The starting design is a nanobody against a bacterial TIGR00266 family protein, which it meets mainly through CDR2 and CDR3. All structures here are computed, and each change in binding reflects how a prediction model rates that variant's interface, not a measurement.

Target sequence: MDYKILYQGAFPIVEARLQQGELIKAESNAMVSMSPSIELEGKMEGGFLQGIGRMLAGEKFFFQTLYARKGPGSVLLAASSPGGVQDIELDGSYGLCVQKDGFLAATHGIEVSTQMQNLFKGIFSQEGFFILKVSGRGMVFLSSYGTIHAINLEAGEEILIDNGHLVAWPDYMSYKMEKAASGWISSITSGEGIVCRFRGPGTILIQTRNPKGFGSWIRQFMPPNR

Starting nanobody: QVQLQESGGGSVQAGGSLRLSCVASGSTSSINSMDWYRQAPGKQRELVAGISSSGRTNYGDFVKGRFTISRDNAKNTVYLQMDSLKPEDTAVYYCAALKRVRGLIPKLYWGHGTQVTVSS

Computed backbone of the complex, before any changes:
Amino acid sequence: MDYKILYQGAFPIVEARLQQGELIKAESNAMVSMSPSIELEGKMEGGFLQGIGRMLAGEKFFFQTLYARKGPGSVLLAASSPGGVQDIELDGSYGLCVQKDGFLAATHGIEVSTQMQNLFKGIFSQEGFFILKVSGRGMVFLSSYGTIHAINLEAGEEILIDNGHLVAWPDYMSYKMEKAASGWISSITSGEGIVCRFRGPGTILIQTRNPKGFGSWIRQFMPPNR
Amino acid sequence: QVQLQESGGGSVQAGGSLRLSCVASGSTSSINSMDWYRQAPGKQRELVAGISSSGRTNYGDFVKGRFTISRDNAKNTVYLQMDSLKPEDTAVYYCAALKRVRGLIPKLYWGHGTQVTVSS
Repeated sequence: MDYKILYQGAFPIVEARLQQGELIKAESNAMVSMSPSIELEGKMEGGFLQGIGRMLAGEKFFFQTLYARKGPGSVLLAASSPGGVQDIELDGSYGLCVQKDGFLAATHGIEVSTQMQNLFKGIFSQEGFFILKVSGRGMVFLSSYGTIHAINLEAGEEILIDNGHLVAWPDYMSYKMEKAASGWISSITSGEGIVCRFRGPGTILIQTRNPKGFGSWIRQFMPPNR
Repeated sequence: QVQLQESGGGSVQAGGSLRLSCVASGSTSSINSMDWYRQAPGKQRELVAGISSSGRTNYGDFVKGRFTISRDNAKNTVYLQMDSLKPEDTAVYYCAALKRVRGLIPKLYWGHGTQVTVSS
């Protein structure tokens, strides 16, 4: 499979060119266009009976499979969030922890599962927070709100990151979800008061904008609910 | 490619000491850190100690001053001095290297592991 990330720095699209027999798994709302030769199959990762365990607090977490069964074709994929796309190659030596909205697509050899249920749903947020575990061999496409920035930590270095800015980090890093100190909540959070403490070595990918922070801000300018 | 070769494992009595070595070879430029992990049967692999290219060290909480990581840059070698060993330290110890390659996330290279067994 060949691919290009078009319009990086603005509002990128992933163009994937599939040979016959190849497939790409994508977030359910990602498809922009496909060649007529591409077959779209709705499928829950993790099998038939266990699919429900992948639902998020009233949401279904589904992947669509885009499959070049009868001949070559191409697809265009885009995230719902305005911002960046980042390709990450996995070789099986480590996996990724990805916040649920940061996953765009992955090649056949990549597996996606829920590693952690929403631990903070009832305490801090009406939606809550959970992490996808992404593992295997192949290409992963991450999406962001705003651009993607890499934070590099040396061994023993620590950092606190607002959970609304998280995109992804390797599963070999130590991390812990914490309630933010009250004196810092308005400056570092989306109003939920939850941060993630990371300890190096490793690299954390963050997004430069917080979607919930934007949502709270824009609501001030909208008519009341009807 | 980075190849990692561990040595120095073996059996000791509780309270004893071992010194593990890990030699890195191949494309060793841009190694961000070299680390020791361990894995006991049925448990997840956990960080024991790490040392960055600048010499900054990190230790797992369970170490409590009993282990010391060090390095010899001229030999591309890291050492783990393990003192006051306990039966719960019994595990396979793996050397790992984080190397910056293409892309944003450093790639993790693993050694083959060396067995450490601590008898009561």

Numbering runs sequentially along each chain, without an antibody scheme. CDR2 lies against target residues Glu154 to Glu157 and Arg199. In CDR3, Leu104 and Ile105 cover a largely hydrophobic patch that includes target Ile88, Tyr94 and Leu205, while Leu98 and Leu108 contact target Tyr172. From the framework, Asp61 pairs with target Arg199 and Trp110 hydrogen-bonds to the backbone of target Ser93. Each mutant is built on, and compared with, the baseline: the best design so far.

## Mutant 1: S54D

S54D in CDR2 is predicted to diminish binding. Ser54 hydrogen-bonds to target Glu154, whereas aspartate finds no steady partner, plausibly because the two carboxylates repel. Binder Arg56 gains a salt bridge to that glutamate, but hydrogen bonds to the target backbone at Ala155 and Ser93 are lost.

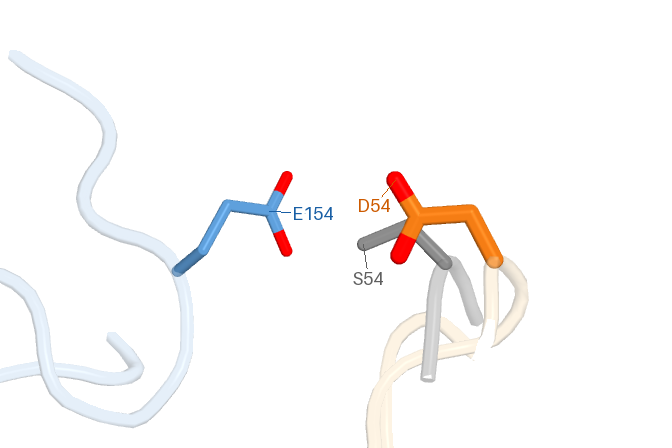
S54D beside target Glu154, with the old side chain in gray, the new one in orange and target residues in blue. These views use one predicted model apiece and draw its polar contacts as dashes; some don't hold up in repeat predictions, and the text doesn't count them.

## Mutant 2: Y59D and L98F

With Y59D in CDR2 and L98F in CDR3, the modelled interaction gets much weaker. In the baseline, the Tyr59 backbone hydrogen-bonds to target Arg199, and Leu98 rests against target Tyr172 and Pro201. The mutant cannot be placed reliably. Phenylalanine may be too bulky here, but either edit could be responsible.

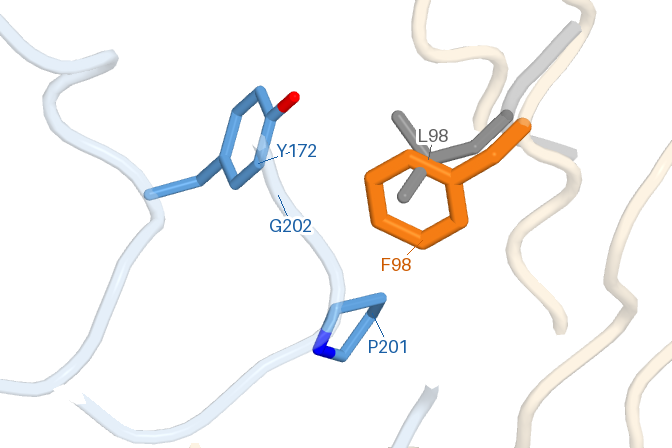
L98F with target Tyr172, Pro201 and Gly202.

## Mutant 3: S52R and Y59I

Together, the CDR2 edits S52R and Y59I weaken the modelled interaction. Ser52 only grazes target Glu154 and Ala155, and Tyr59 contacts the target through its backbone. Arginine might crowd the loop, or isoleucine might distort it; the mutant's placement is too uncertain to tell.

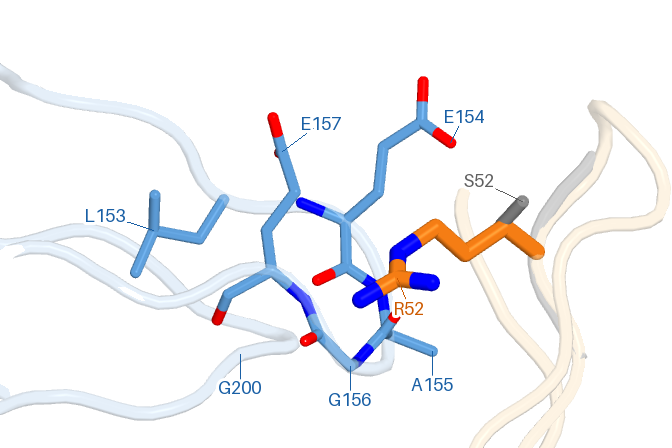
S52R laid onto the baseline's pose, near target Leu153 to Glu157 and Gly200.

## Mutant 4: R56H

Predicted binding diminishes with R56H in CDR2. Arg56 hydrogen-bonds to the backbone of target Ala155 and lies along that residue and Glu157. Histidine instead touches and hydrogen-bonds to target Glu154. Being shorter and mostly neutral, it probably suits this acidic stretch less well.

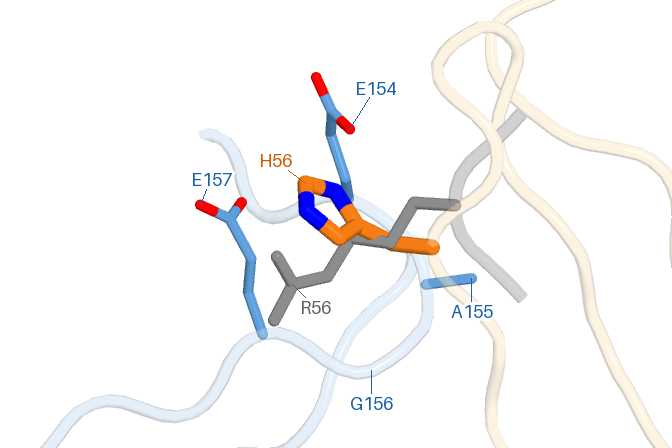
R56H with target Glu154, Ala155, Gly156 and Glu157.

## Mutant 5: N58V

N58V in CDR2 is predicted to boost binding. Asn58 sits against target Ala155 and Gly156 and hydrogen-bonds to Arg199 and the Gly200 backbone. Valine gives up those bonds but nestles against Ala155, Gly156 and Arg199, suggesting that a compact nonpolar fit is worth more here. Binder Pro106 also loses its backbone hydrogen bond to target Tyr172. N58V joins the baseline.

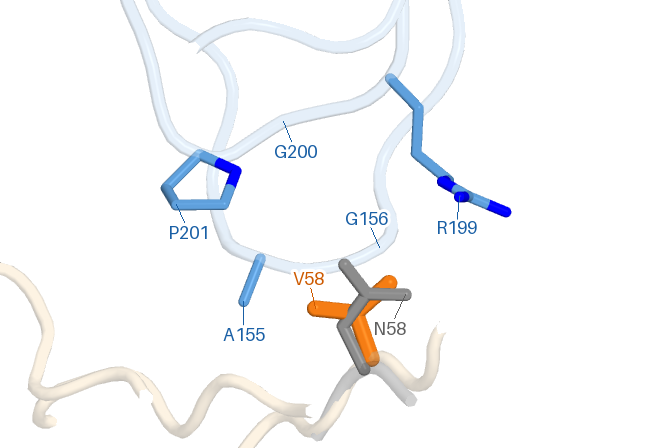
N58V among target Ala155, Gly156, Arg199, Gly200 and Pro201.

## Mutant 6: R56H with Val58 in place

On the new baseline, R56H makes the modelled interaction far weaker. Arg56 here spans target Glu154 and Glu157 and bonds to the Ala155 backbone, while histidine merely brushes Ala155. Both histidine mutants thus point to the value of arginine's reach and charge.

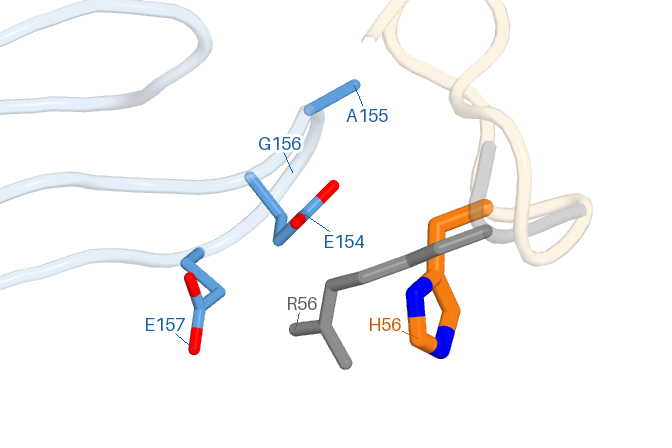
R56H in the Val58 background, with target Glu154 to Glu157.

## Mutant 7: V58N and P106I

Combining the reversion V58N with P106I in CDR3 sharply diminishes predicted binding. Val58 fits against target Ala155, Gly156 and Arg199; Pro106 only skims target Tyr94, Tyr172 and Thr203. No dependable arrangement emerges for the mutant. The reversion undoes an earlier gain, and losing proline may also loosen CDR3, though that edit is not isolated.

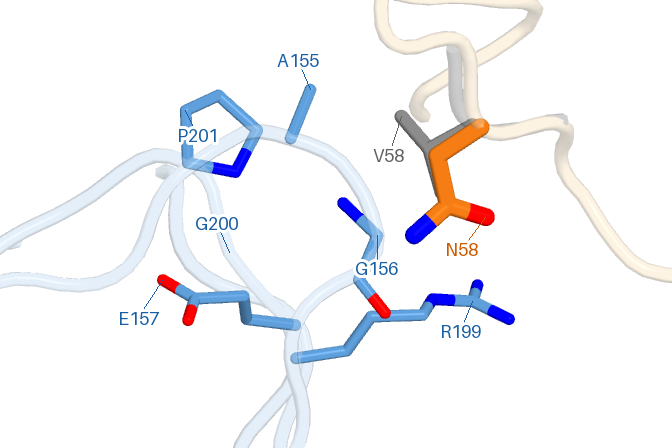
V58N laid onto the baseline's pose, near target Ala155 to Glu157 and Arg199 to Pro201.

## Mutant 8: L104K

The modelled interaction gets much weaker with L104K in CDR3. Leu104 lies against target Gln86 and Leu205, and with lysine the model cannot settle on a binding position. A charged group is probably costly beside Leu205, even with acidic target residues nearby.

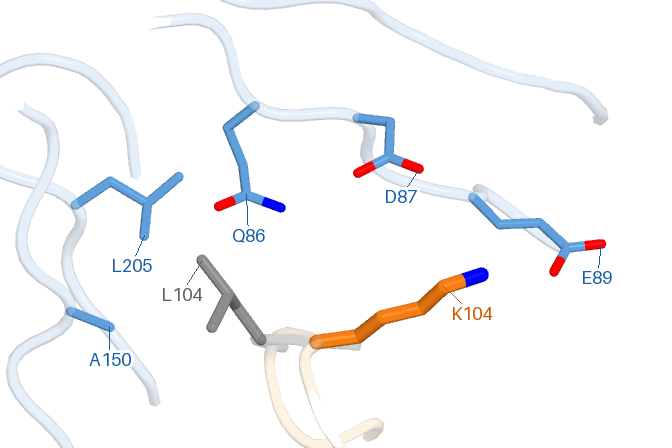
L104K with target Gln86, Asp87, Glu89, Ala150 and Leu205.

## Mutant 9: S33N

S33N in CDR1 is predicted to diminish binding greatly. Serine and asparagine both contact target Pro201. Elsewhere, binder Pro106 regains its bond to target Tyr172, and binder Ser54 loses its bond to target Glu154. These small shifts do not explain so large a drop.

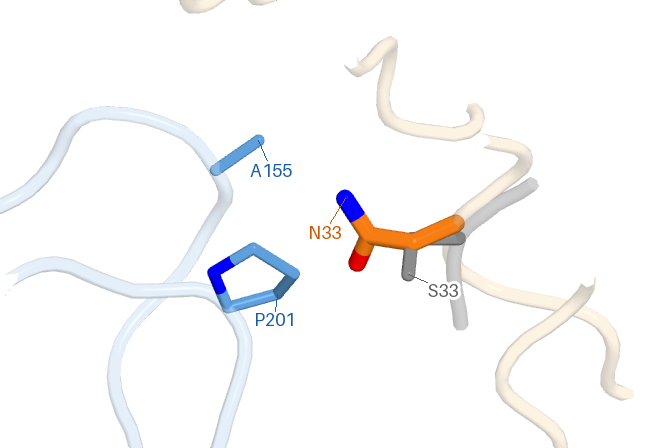
S33N with target Ala155 and Pro201.

## Mutant 10: K99E

K99E in CDR3 leaves the modelled interaction far weaker. Lys99 has no lasting target contact, yet the mutant's placement becomes uncertain, so the contacts offer no explanation. The charge reversal might disturb the loop or disfavor approach to the target's acidic residues.

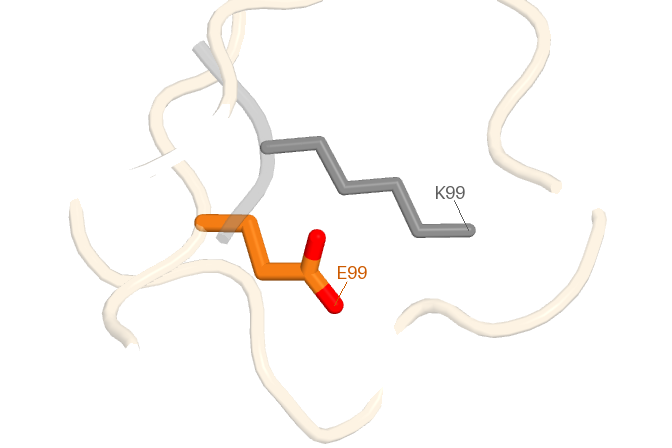
K99E, with no target residue close enough to be drawn.

## Mutant 11: Y59F and L108G

Predicted binding falls steeply with Y59F in CDR2 and L108G in CDR3. Tyrosine and phenylalanine at 59 both just graze target Arg199. Leu108 lies against target Tyr94 and Tyr172 and makes a backbone hydrogen bond to Ser93, whereas glycine keeps only a faint touch on Ser93. Binder Ile105 also loses contact with target Ile88. The contacts point toward L108G, but neither edit is tested alone.

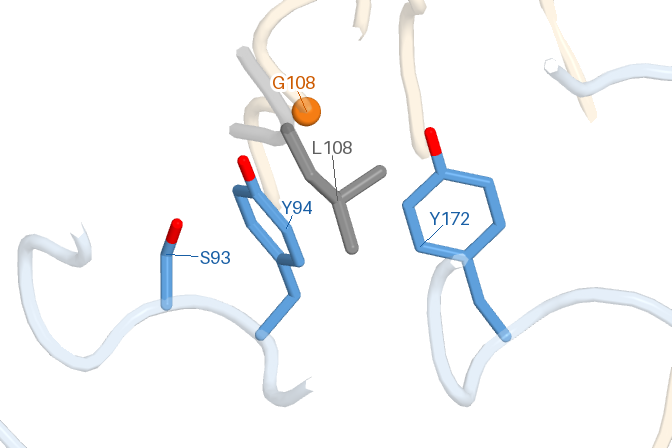
L108G with target Ser93, Tyr94 and Tyr172.

## Mutant 12: G50L and R102S

With G50L in CDR2 and R102S in CDR3, the modelled interaction gets stronger. Gly50 hardly reaches target Ala155, while leucine extends to target Pro201, plausibly filling a gap. Neither residue at 102 holds a steady target contact.

In CDR3, Arg100 and the Leu104 backbone gain hydrogen bonds to target Thr203, and the Pro106 backbone bonds to target Tyr172 again. The Ser54 bond to target Glu154, the Val58 contact with target Gly156 and the Asp61 salt bridge to target Arg199 disappear. The credit cannot be divided, and both edits enter the baseline.

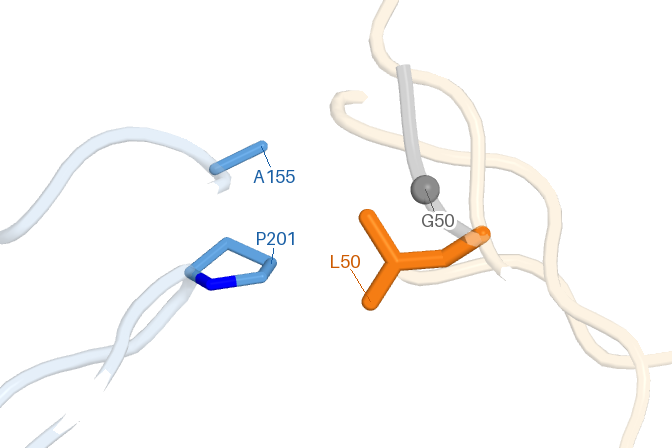
G50L with target Ala155 and Pro201.

## Mutant 13: I105A

I105A in CDR3 is predicted to diminish binding substantially. Ile105 sits among target Ile88, Tyr94 and Pro170, and the alanine mutant has no trustworthy placement. A methyl group is probably too small to fill this hydrophobic site.

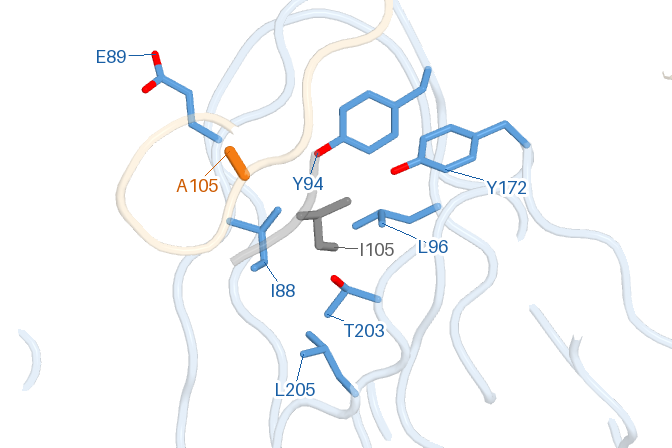
I105A laid onto the baseline's pose, among target Ile88, Glu89, Tyr94, Leu96, Tyr172, Thr203 and Leu205.

## Mutant 14: I105L and P106Y

The CDR3 pair I105L and P106Y makes the modelled interaction much weaker. The edits alter both the side chain among target Ile88, Tyr94 and Pro170 and the residue whose backbone bonds to target Tyr172. The resulting complex is too uncertain to read. Leucine's different branching, the loss of proline's rigidity or tyrosine's bulk could each contribute.

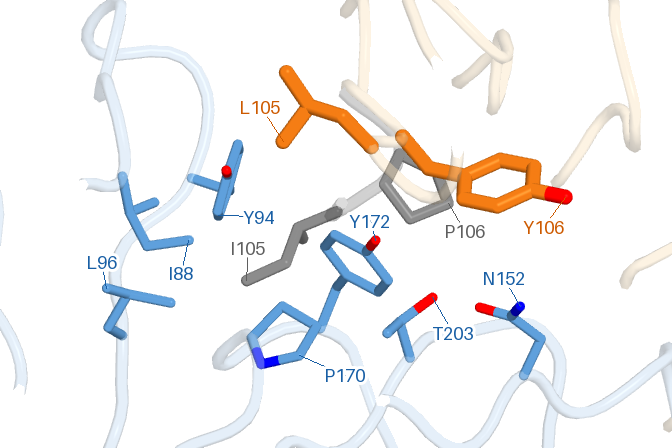
I105L and P106Y laid onto the baseline's pose, near target Ile88, Tyr94, Pro170 and Tyr172.

## The best design and what the target favors

Mutant 12, carrying G50L, N58V and R102S, is best overall. It is predicted to bind far more strongly than the starting design, and its interface is modelled with confidence.

Final nanobody: QVQLQESGGGSVQAGGSLRLSCVASGSTSSINSMDWYRQAPGKQRELVALISSSGRTVYGDFVKGRFTISRDNAKNTVYLQMDSLKPEDTAVYYCAALKRVSGLIPKLYWGHGTQVTVSS

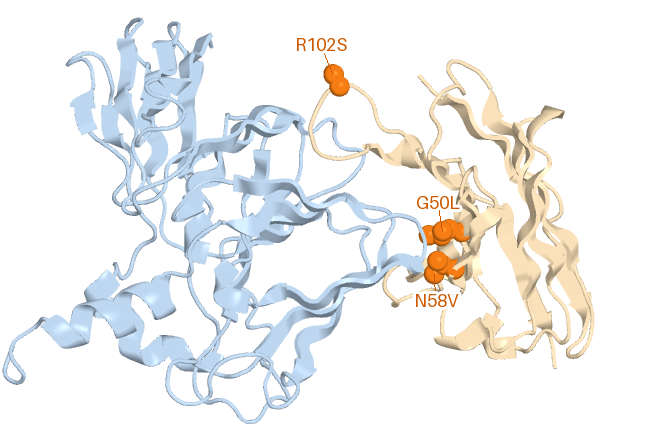
The final complex, with the target in pale blue, the binder in pale orange and the side chains that differ from the start as orange spheres.

The predictions favor a hydrophobic CDR3, with Ile105 against target Ile88, Tyr94 and Pro170, and Leu104 beside target Gln86. Leu98 and Leu108 against target Tyr172, and the rigid Pro106, also look worth keeping, although they are only changed in paired edits. Hydrogen bonds to target Ser93, Asn152, Tyr172 and Thr203 support this surface.

In CDR2, the predictions favor a long, positive Arg56 beside the target's acidic stretch and a compact, nonpolar Val58 against target Ala155 and Arg199. Leu50 against target Pro201 is favored in combination with Ser102. On the binder, they argue against aspartate at 54, histidine at 56, lysine at 104 and shrinking Ile105, and also against asparagine at 33 and glutamate at 99, for reasons the contacts leave open.